# Tuning a nanobody against a transcriptional regulator

Target, a transcriptional regulator or one domain of it: MGRNHEKLHNNLEEHRKASGYTQQDLSLAADVSRKSINAIENGIYIPSTVLALKIAKTLNCTVEELFELPNLKKH

Starting nanobody: EVQLVESGGGLVQPGGSLRLSCAASGRTFSLAAMAWFRQAPGQEREFVAGIFLKTGTSLYADSVRGRFTNSRDNSKNTLYLQMNSLRAEDTAVYYCAAPGKDSGGSITDPNGLDYWGQGTLVTVSS

Backbone model:
Amino acid sequence: MGRNHEKLHNNLEEHRKASGYTQQDLSLAADVSRKSINAIENGIYIPSTVLALKIAKTLNCTVEELFELPNLKKH
Amino acid sequence: EVQLVESGGGLVQPGGSLRLSCAASGRTFSLAAMAWFRQAPGQEREFVAGIFLKTGTSLYADSVRGRFTNSRDNSKNTLYLQMNSLRAEDTAVYYCAAPGKDSGGSITDPNGLDYWGQGTLVTVSS
Repeated sequence: MGRNHEKLHNNLEEHRKASGYTQQDLSLAADVSRKSINAIENGIYIPSTVLALKIAKTLNCTVEELFELPNLKKH
Repeated sequence: EVQLVESGGGLVQPGGSLRLSCAASGRTFSLAAMAWFRQAPGQEREFVAGIFLKTGTSLYADSVRGRFTNSRDNSKNTLYLQMNSLRAEDTAVYYCAAPGKDSGGSITDPNGLDYWGQGTLVTVSS
């Protein structure tokens, strides 16, 4: 399943909203374009390591809380 | 319902410092963020600084970055704005604001904020 092009399973929108951020707010706070935030949340764009770390730091959570490999069988 | 009350405004010389306070009361446990705006005569309200209460992360307008700092006292639901290296263009009425429960607007947009204080005047003049 791995993809060279497979979507990353992500919880970004959920965590962002729970922390009280709009996409614009997170864009400003993390110094990441709003377009990138939106594309990540919609599964169109897989963030770089640096970008993922910036977002996680801003939301005061871990990268693993935000992004998961599309694994596999959740039981 | 939330009430916001600003204090700490006054007259200060250029290069000086001033600390503003915003005390929040009412149903404050549900607040997600708090922000400072300012309005100079003849101008629209301008975002100055904000903080997301669950994460502790602050935002600053470019015009104040490095000079102004948010901080808060969690036990007293009070947001502070430390203003250093003040300039004449910082003269304005400063407002504390907060979004409502289901606000979808950015804290940098005055239309995204539902609760506003009465304002406190800051004058920077030699």

The site spans the target's loop at G20, Y21 and T22, the flanking helical residues K17 to S19, Q24, D25, L28 and A29, and a patch from K57 to N60. The binder meets it with CDR2 and CDR3. Numbering is sequential along each chain, rather than by an antibody scheme.

Nothing here is measured in a lab: structures and outcomes alike come from a prediction model. Each mutant is built on the incumbent, the best design so far, and compared with it.

## S to N at position 106, T to L at position 108

In CDR3, S106 packs against target Q24 and hydrogen-bonds to target D25, while T108 rests on target L28. Do these mutations improve recognition?

Result: No, predicted recognition worsens sharply.

The model cannot place this mutant confidently. Both side chains grow, so crowding is plausible, but neither can be singled out.

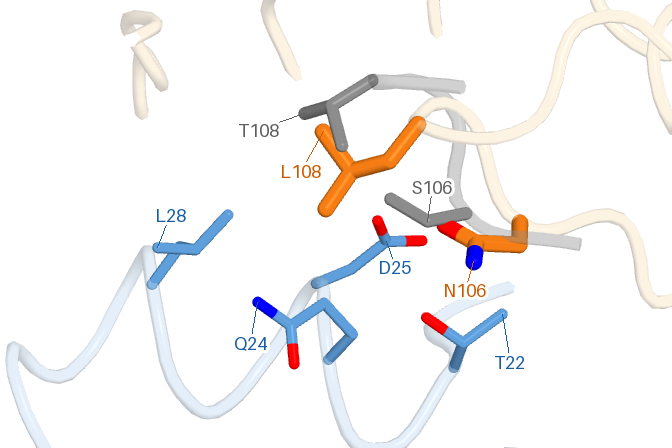
Binder mutations S106N and T108L near target Q24, D25 and L28, with old side chains gray, new ones orange and target residues blue. These views use one predicted model apiece and draw its polar contacts as dashes; some don't hold up in repeat predictions, and the text doesn't count them.

## F to W at position 52, D to A at position 114

F52, in CDR2, lies against target G20, Y21 and D25. D114, in CDR3, has no steady contact. On a budget for improvements only, does this pair qualify?

Result: It qualifies. Predicted binding goes up, and both mutations carry forward.

W52 hydrogen-bonds to the target's G20 backbone and packs on Y21, D25 and A29, while A114 stays clear. Binder T57 loses its bond to Y21, and binder L59 its contact with A29. Tryptophan's larger ring and NH donor could explain the gain, though this pair alone cannot assign credit.

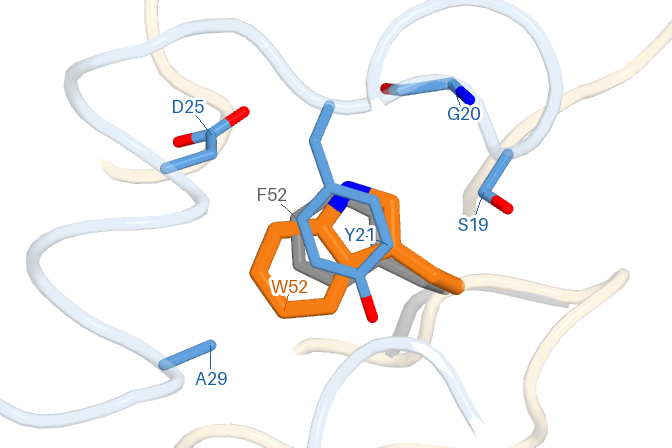
F52W beside target G20, Y21, D25 and A29.

## T to A at position 57, G to Y at position 104

Binder T57, in CDR2, hydrogen-bonds to the backbone of target T58. G104, in CDR3, grazes target T22. Would a colleague be right to expect poorer binding?

Result: Yes, predicted binding is far poorer.

A57 only brushes target Y21. Y104 packs on target T22 and hydrogen-bonds to D25, yet the mutant still falls behind. The missing hydroxyl, tyrosine's bulk in place of a flexible glycine, or both may be responsible.

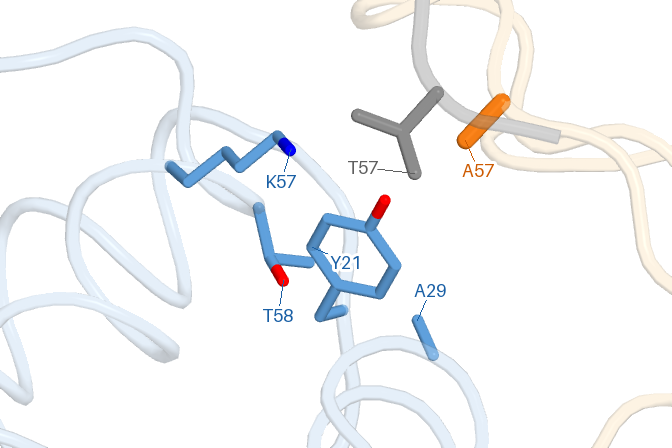
T57A near target Y21 and T58.

## T to V at position 57

Valine keeps threonine's shape but lacks the hydroxyl that bonds to the target's T58 backbone. What is the consequence for binding?

Result: Reduced binding is predicted.

V57 packs on target A29 instead, and new hydrogen bonds from binder W52 and G105 do not compensate. With shape preserved, the hydroxyl looks like the valuable part.

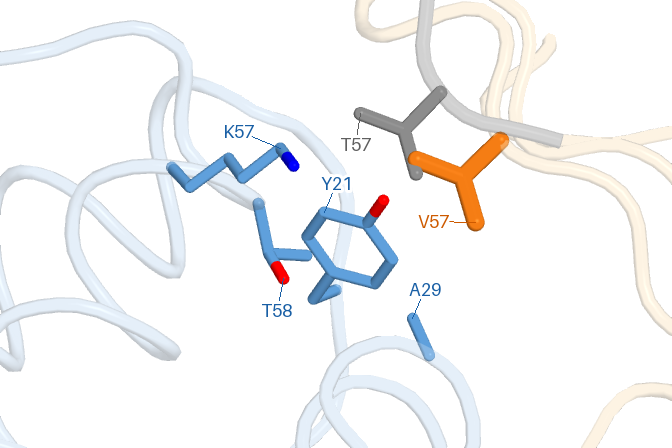
T57V near target A29 and T58.

## A to N at position 32, W to F at position 52

A32, in CDR1, skims target S19 and G20. W52 bonds to the G20 backbone and covers Y21, D25 and A29. Should we expect a boost?

Result: No, expect a decline.

N32 packs on target G20, but F52 keeps only the packing on Y21 and D25. The smaller ring may be the cost, though N32 could contribute.

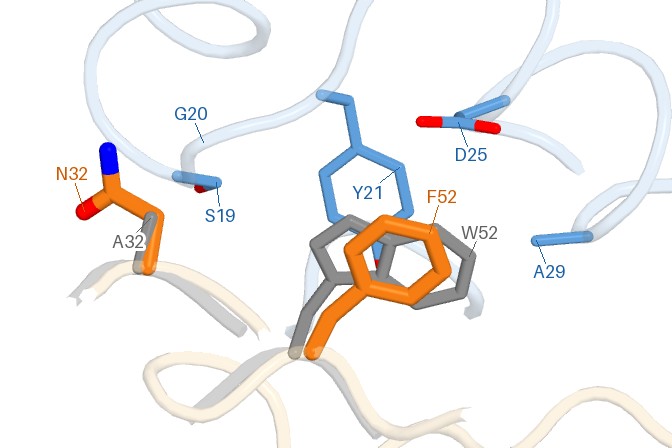
W52F and A32N near target S19, G20 and Y21.

## W to F at position 52

This time only W52 changes, with its bond to target G20 and its reach to A29. Gain, loss or neutral?

Result: A predicted loss.

F52 gives up both, although binder T57 regains target Y21 and binder L59 regains A29. Since A114 is still present, this isolates the benefit of tryptophan.

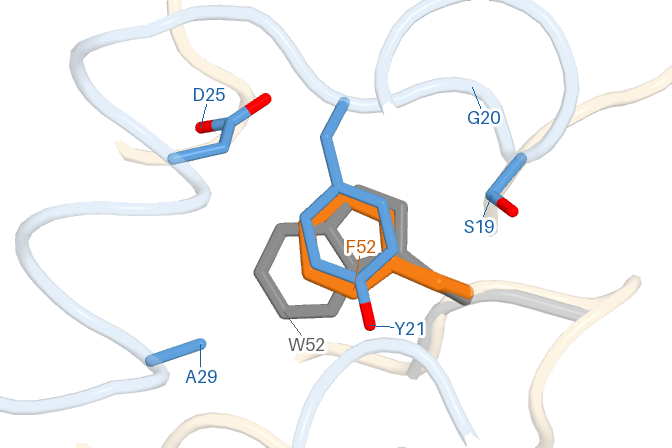
W52F beside target G20, Y21, D25 and A29.

## L to W at position 59, S to K at position 106

Binder L59, in CDR2, rests on target L28, and S106 engages target Q24 and D25. Is recognition improved?

Result: No, it is predicted to be much worse.

No reliable pose emerges. Lysine might seem a natural partner for the acidic D25, but it could be too long for this spot. The bulky tryptophan is equally suspect.

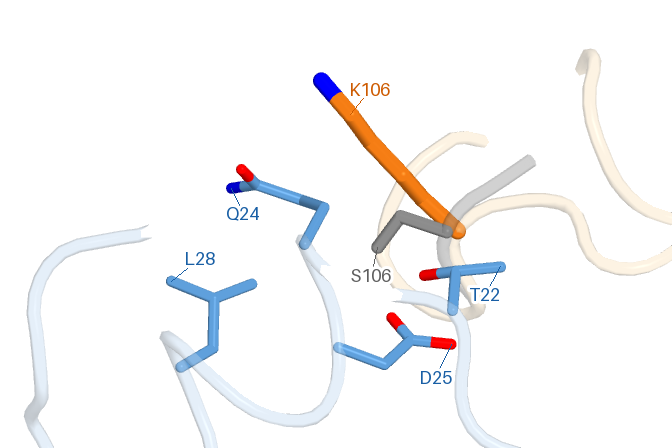
S106K laid onto the incumbent's pose, near target Q24 and D25.

## P to R at position 99, T to V at position 108

In CDR3, P99 makes no lasting contact, and T108 only grazes target D25 and L28 in the incumbent. Is this pair worth the budget?

Result: It is. Predicted binding rises, and this becomes the incumbent.

R99 forms a salt bridge with target D25 and hydrogen-bonds to the G20 backbone. V108 packs on target L28, and W52 gains a bond to D25. A positive charge suits the aspartate and a nonpolar group suits the leucine, so either mutation could be helping.

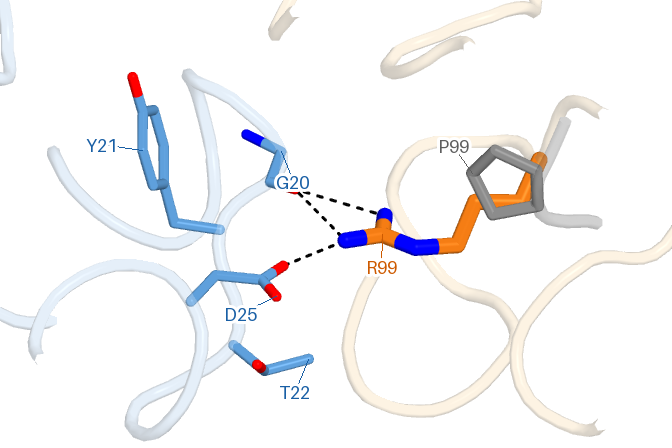
P99R near target G20 and D25.

## R to Q at position 99, S to R at position 106

R99 bonds to target G20 and D25, while S106 touches Q24 and bonds to D25. Is a colleague who expects weaker binding correct?

Result: Yes, the modelled binding is far weaker.

The model finds no convincing placement. Arginine at 106 apparently cannot stand in for arginine at 99, perhaps because the charge is lost in one place and bulk is added in the other.

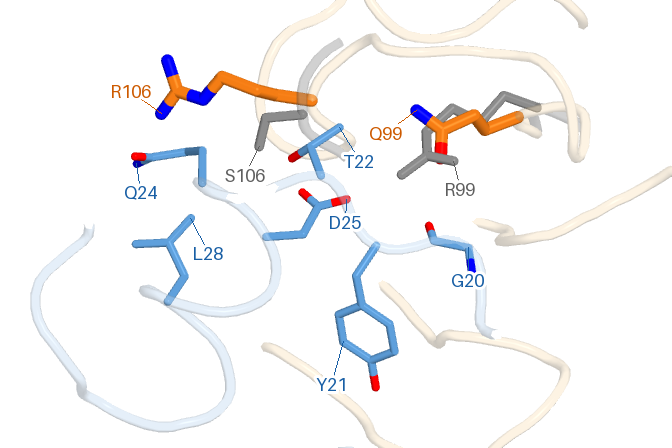
S106R and R99Q laid onto the incumbent's pose, near target G20, Q24 and D25.

## R to S at position 99, G to S at position 104

R99 holds target D25 and the G20 backbone, and G104 skims target T22. How does binding respond?

Result: Predicted binding is reduced.

S99 makes no steady contact, W52 loses its bond to target D25, and S104 still just skims T22. The lost arginine contacts are the likeliest cause, though the glycine may matter too.

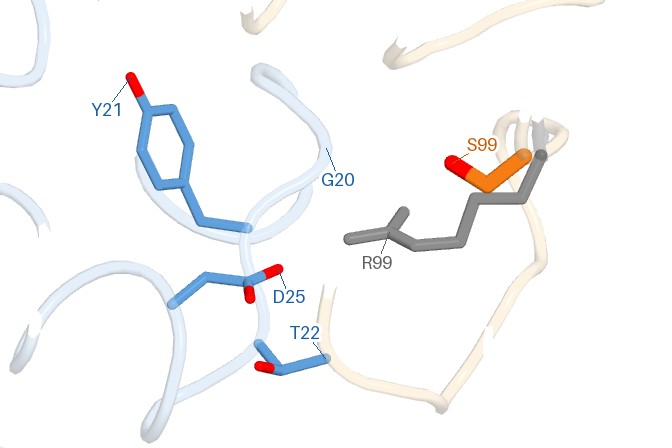
R99S near target G20 and D25.

## G to I at position 105

G105, in CDR3, makes only glancing contact with target T22. Is a boost likely?

Result: Yes, a boost is predicted, and I105 joins the incumbent.

I105 also just grazes T22, so its own contacts do not explain the gain. W52 trades its bond to target D25 for one to the G20 backbone. Replacing glycine may steady the loop, but that is a guess.

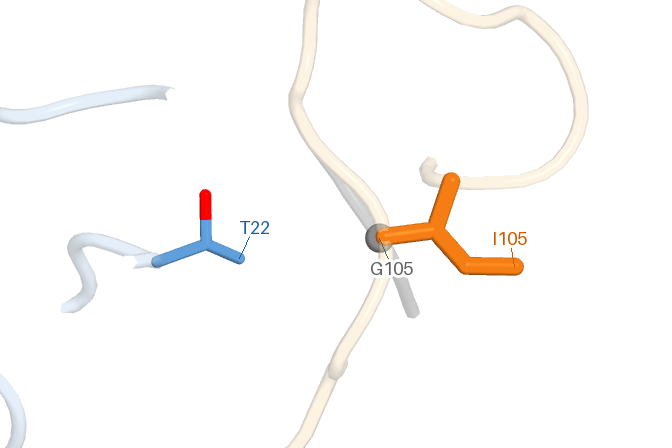
G105I beside target T22.

## L to W at position 59

Binder L59 packs against target L28, leucine on leucine. Is tryptophan here a gain, a loss or neutral?

Result: A large predicted loss.

W59 still rests on L28 and picks up no new partner, while W52's bond shifts from target G20 to D25. The big ring probably fits this patch poorly.

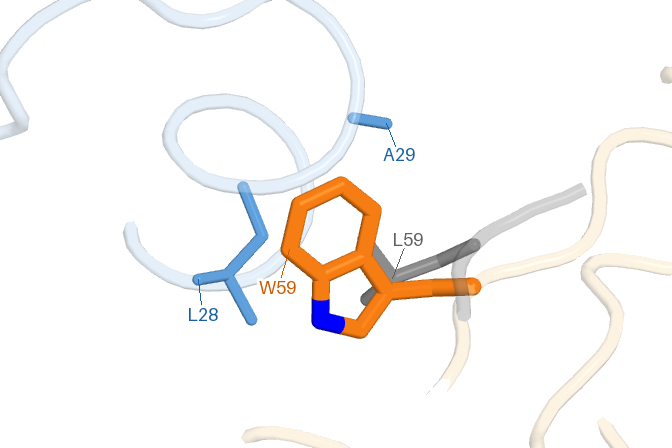
Binder L59W beside target L28 and A29.

## T to F at position 55, I to V at position 105

T55, in CDR2, hydrogen-bonds to target Y21 and packs on Y21 and target L59. I105 brushes target T22. Does recognition improve?

Result: No, predicted recognition falls steeply.

F55 lies on target L59 and N60, losing Y21, while V105 grazes T22 and D25. The binder's bonds from W52 to G20 and from T57 to T58 also disappear. Phenylalanine, bulky and without a hydroxyl, may displace CDR2, although V105 is not cleared.

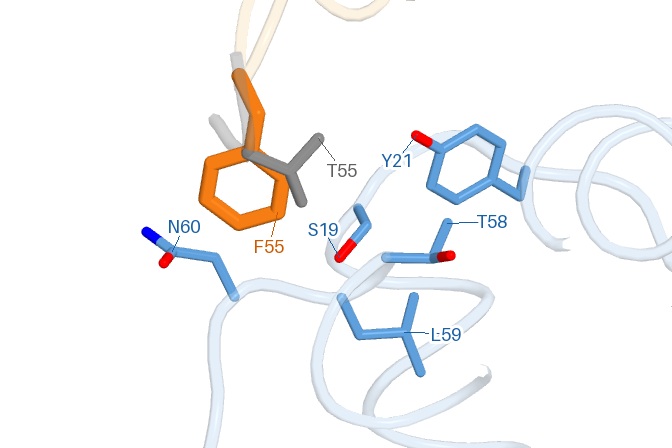
T55F near target Y21, L59 and N60.

## I to F at position 107

I107, in CDR3, packs on target D25 and hydrogen-bonds to it through the binder's backbone. Does phenylalanine earn a place in the budget?

Result: It doesn't; predicted binding drops heavily.

The backbone bond survives, but the packing goes, as do the bonds to the target's G20 and T58 backbones. A flat ring seems to unsettle an arrangement that branched isoleucine supports.

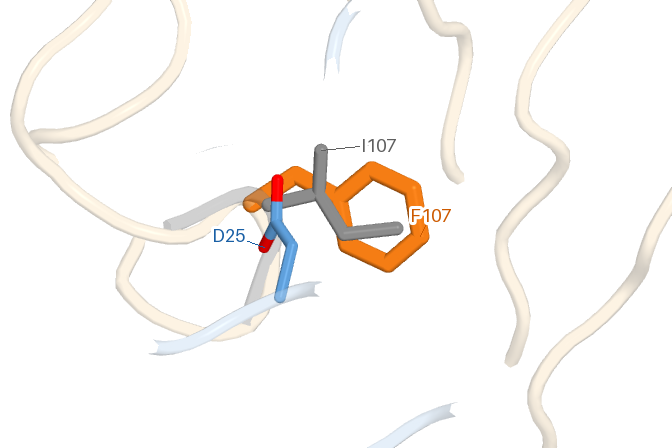
I107F beside target D25.

## W to H at position 52

W52 bonds to the target's G20 backbone and lies across Y21, D25 and A29. Is a colleague right that histidine binds more poorly?

Result: Yes, and by a wide predicted margin.

H52 packs on Y21 and D25 and hydrogen-bonds to D25, but misses G20 and A29. A ring that can donate a hydrogen bond is apparently not enough without tryptophan's size.

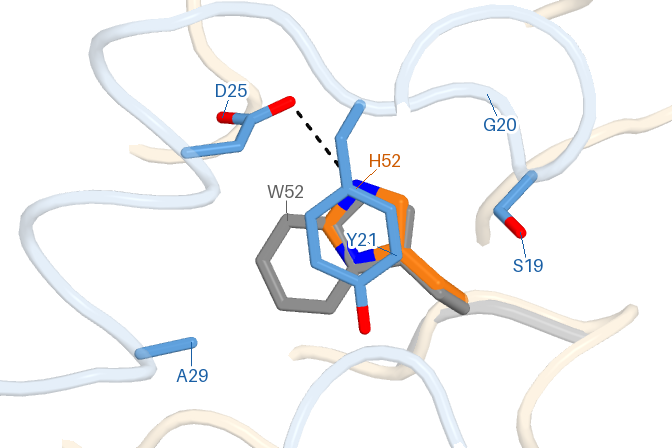
W52H near target G20, Y21, D25 and A29.

## T to H at position 55, S to K at position 106

T55 sits against target Y21 and L59, bonding to the tyrosine, and S106 bonds to target D25. What happens to binding?

Result: It is greatly reduced in the prediction.

The pose is too uncertain to read. Both mutations replace a small hydroxyl side chain with something larger, and either could be disruptive.

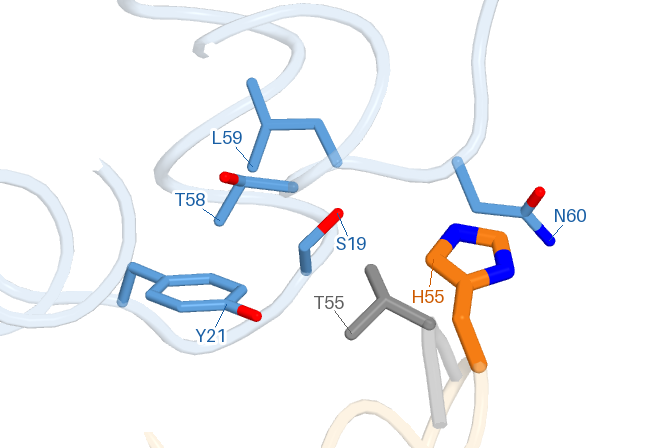
T55H near target Y21, L59 and N60.

## I to L at position 105

I105 lightly touches target T22. Should we expect its isomer to boost binding?

Result: No, expect essentially no change. The incumbent keeps I105.

L105 grazes T22 in the same way, suggesting that the exact branching matters little here.

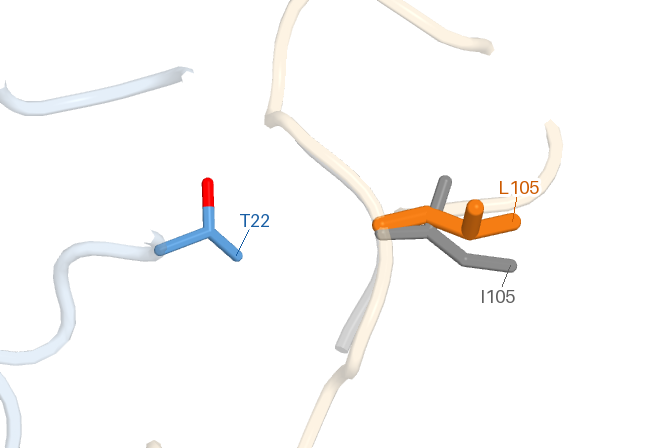
I105L beside target T22.

## W to V at position 52

W52 spans target Y21, D25 and A29 while bonding to G20. Gain, loss or neutral for valine?

Result: A heavy predicted loss.

V52 packs only on G20 and Y21, and contacts gained by binder K54, T57 and L59 do not make up for it. Like phenylalanine and histidine, valine probably leaves too much of the surface uncovered.

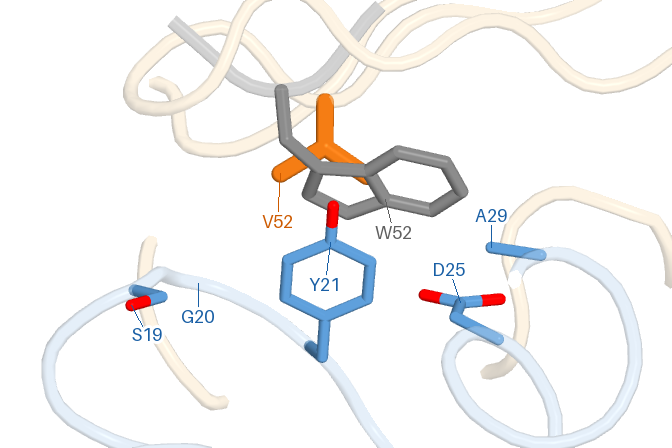
W52V near target G20, Y21, D25 and A29.

## T to N at position 55, L to I at position 59

T55 bonds to target Y21 and packs on Y21 and target L59. Binder L59 rests on target L28. Do these conservative mutations improve recognition?

Result: No, predicted recognition worsens.

N55 keeps threonine's contacts, and I59 touches target A29 as well as L28. The contacts do not explain the decline.

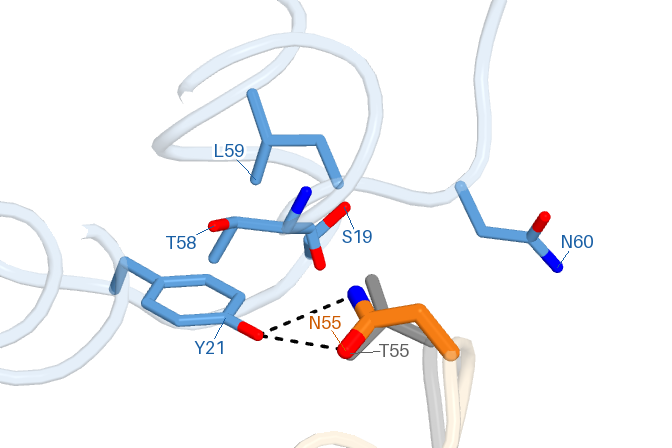
T55N near target Y21, L59 and N60.

## The best design

The overall best carries F52W, P99R, G105I, T108V and D114A. It has a confidently modelled interface and is predicted to bind far better than the start.

Final nanobody: EVQLVESGGGLVQPGGSLRLSCAASGRTFSLAAMAWFRQAPGQEREFVAGIWLKTGTSLYADSVRGRFTNSRDNSKNTLYLQMNSLRAEDTAVYYCAARGKDSGISIVDPNGLAYWGQGTLVTVSS

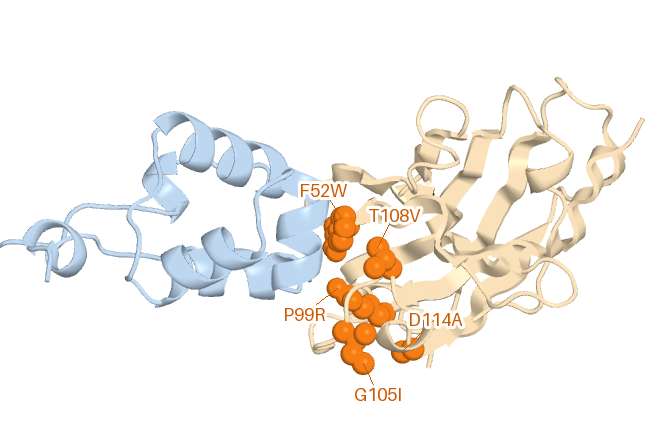
The final complex, with the target pale blue, the binder pale orange and side chains that differ from the start as orange spheres.

## What this target wants

The predictions favor a binder that surrounds target D25 and hydrogen-bonds to the G20 backbone. Tryptophan at binder position 52 has the clearest support, beating every smaller replacement. Arginine at 99 supplies the salt bridge, though it is never tested alone, and isoleucine at 107 packs against D25.

Small hydroxyl side chains are favored at binder positions 55, 57 and 106: threonine for target Y21, threonine for the T58 backbone, and serine for D25. Only 57 is tested on its own, but every mutant with a larger residue at 106 lacks a confident pose.

Target L28 is modelled best with modest aliphatic partners, leucine at binder 59 and valine at 108. Position 105 favors isoleucine or leucine over glycine despite minimal contact.

The predictions argue against shrinking 52, removing the hydroxyl at 57, or placing aromatic rings at 59 and 107. More tentatively, they discourage rings at 55, enlarging 106 and giving up the arginine at 99.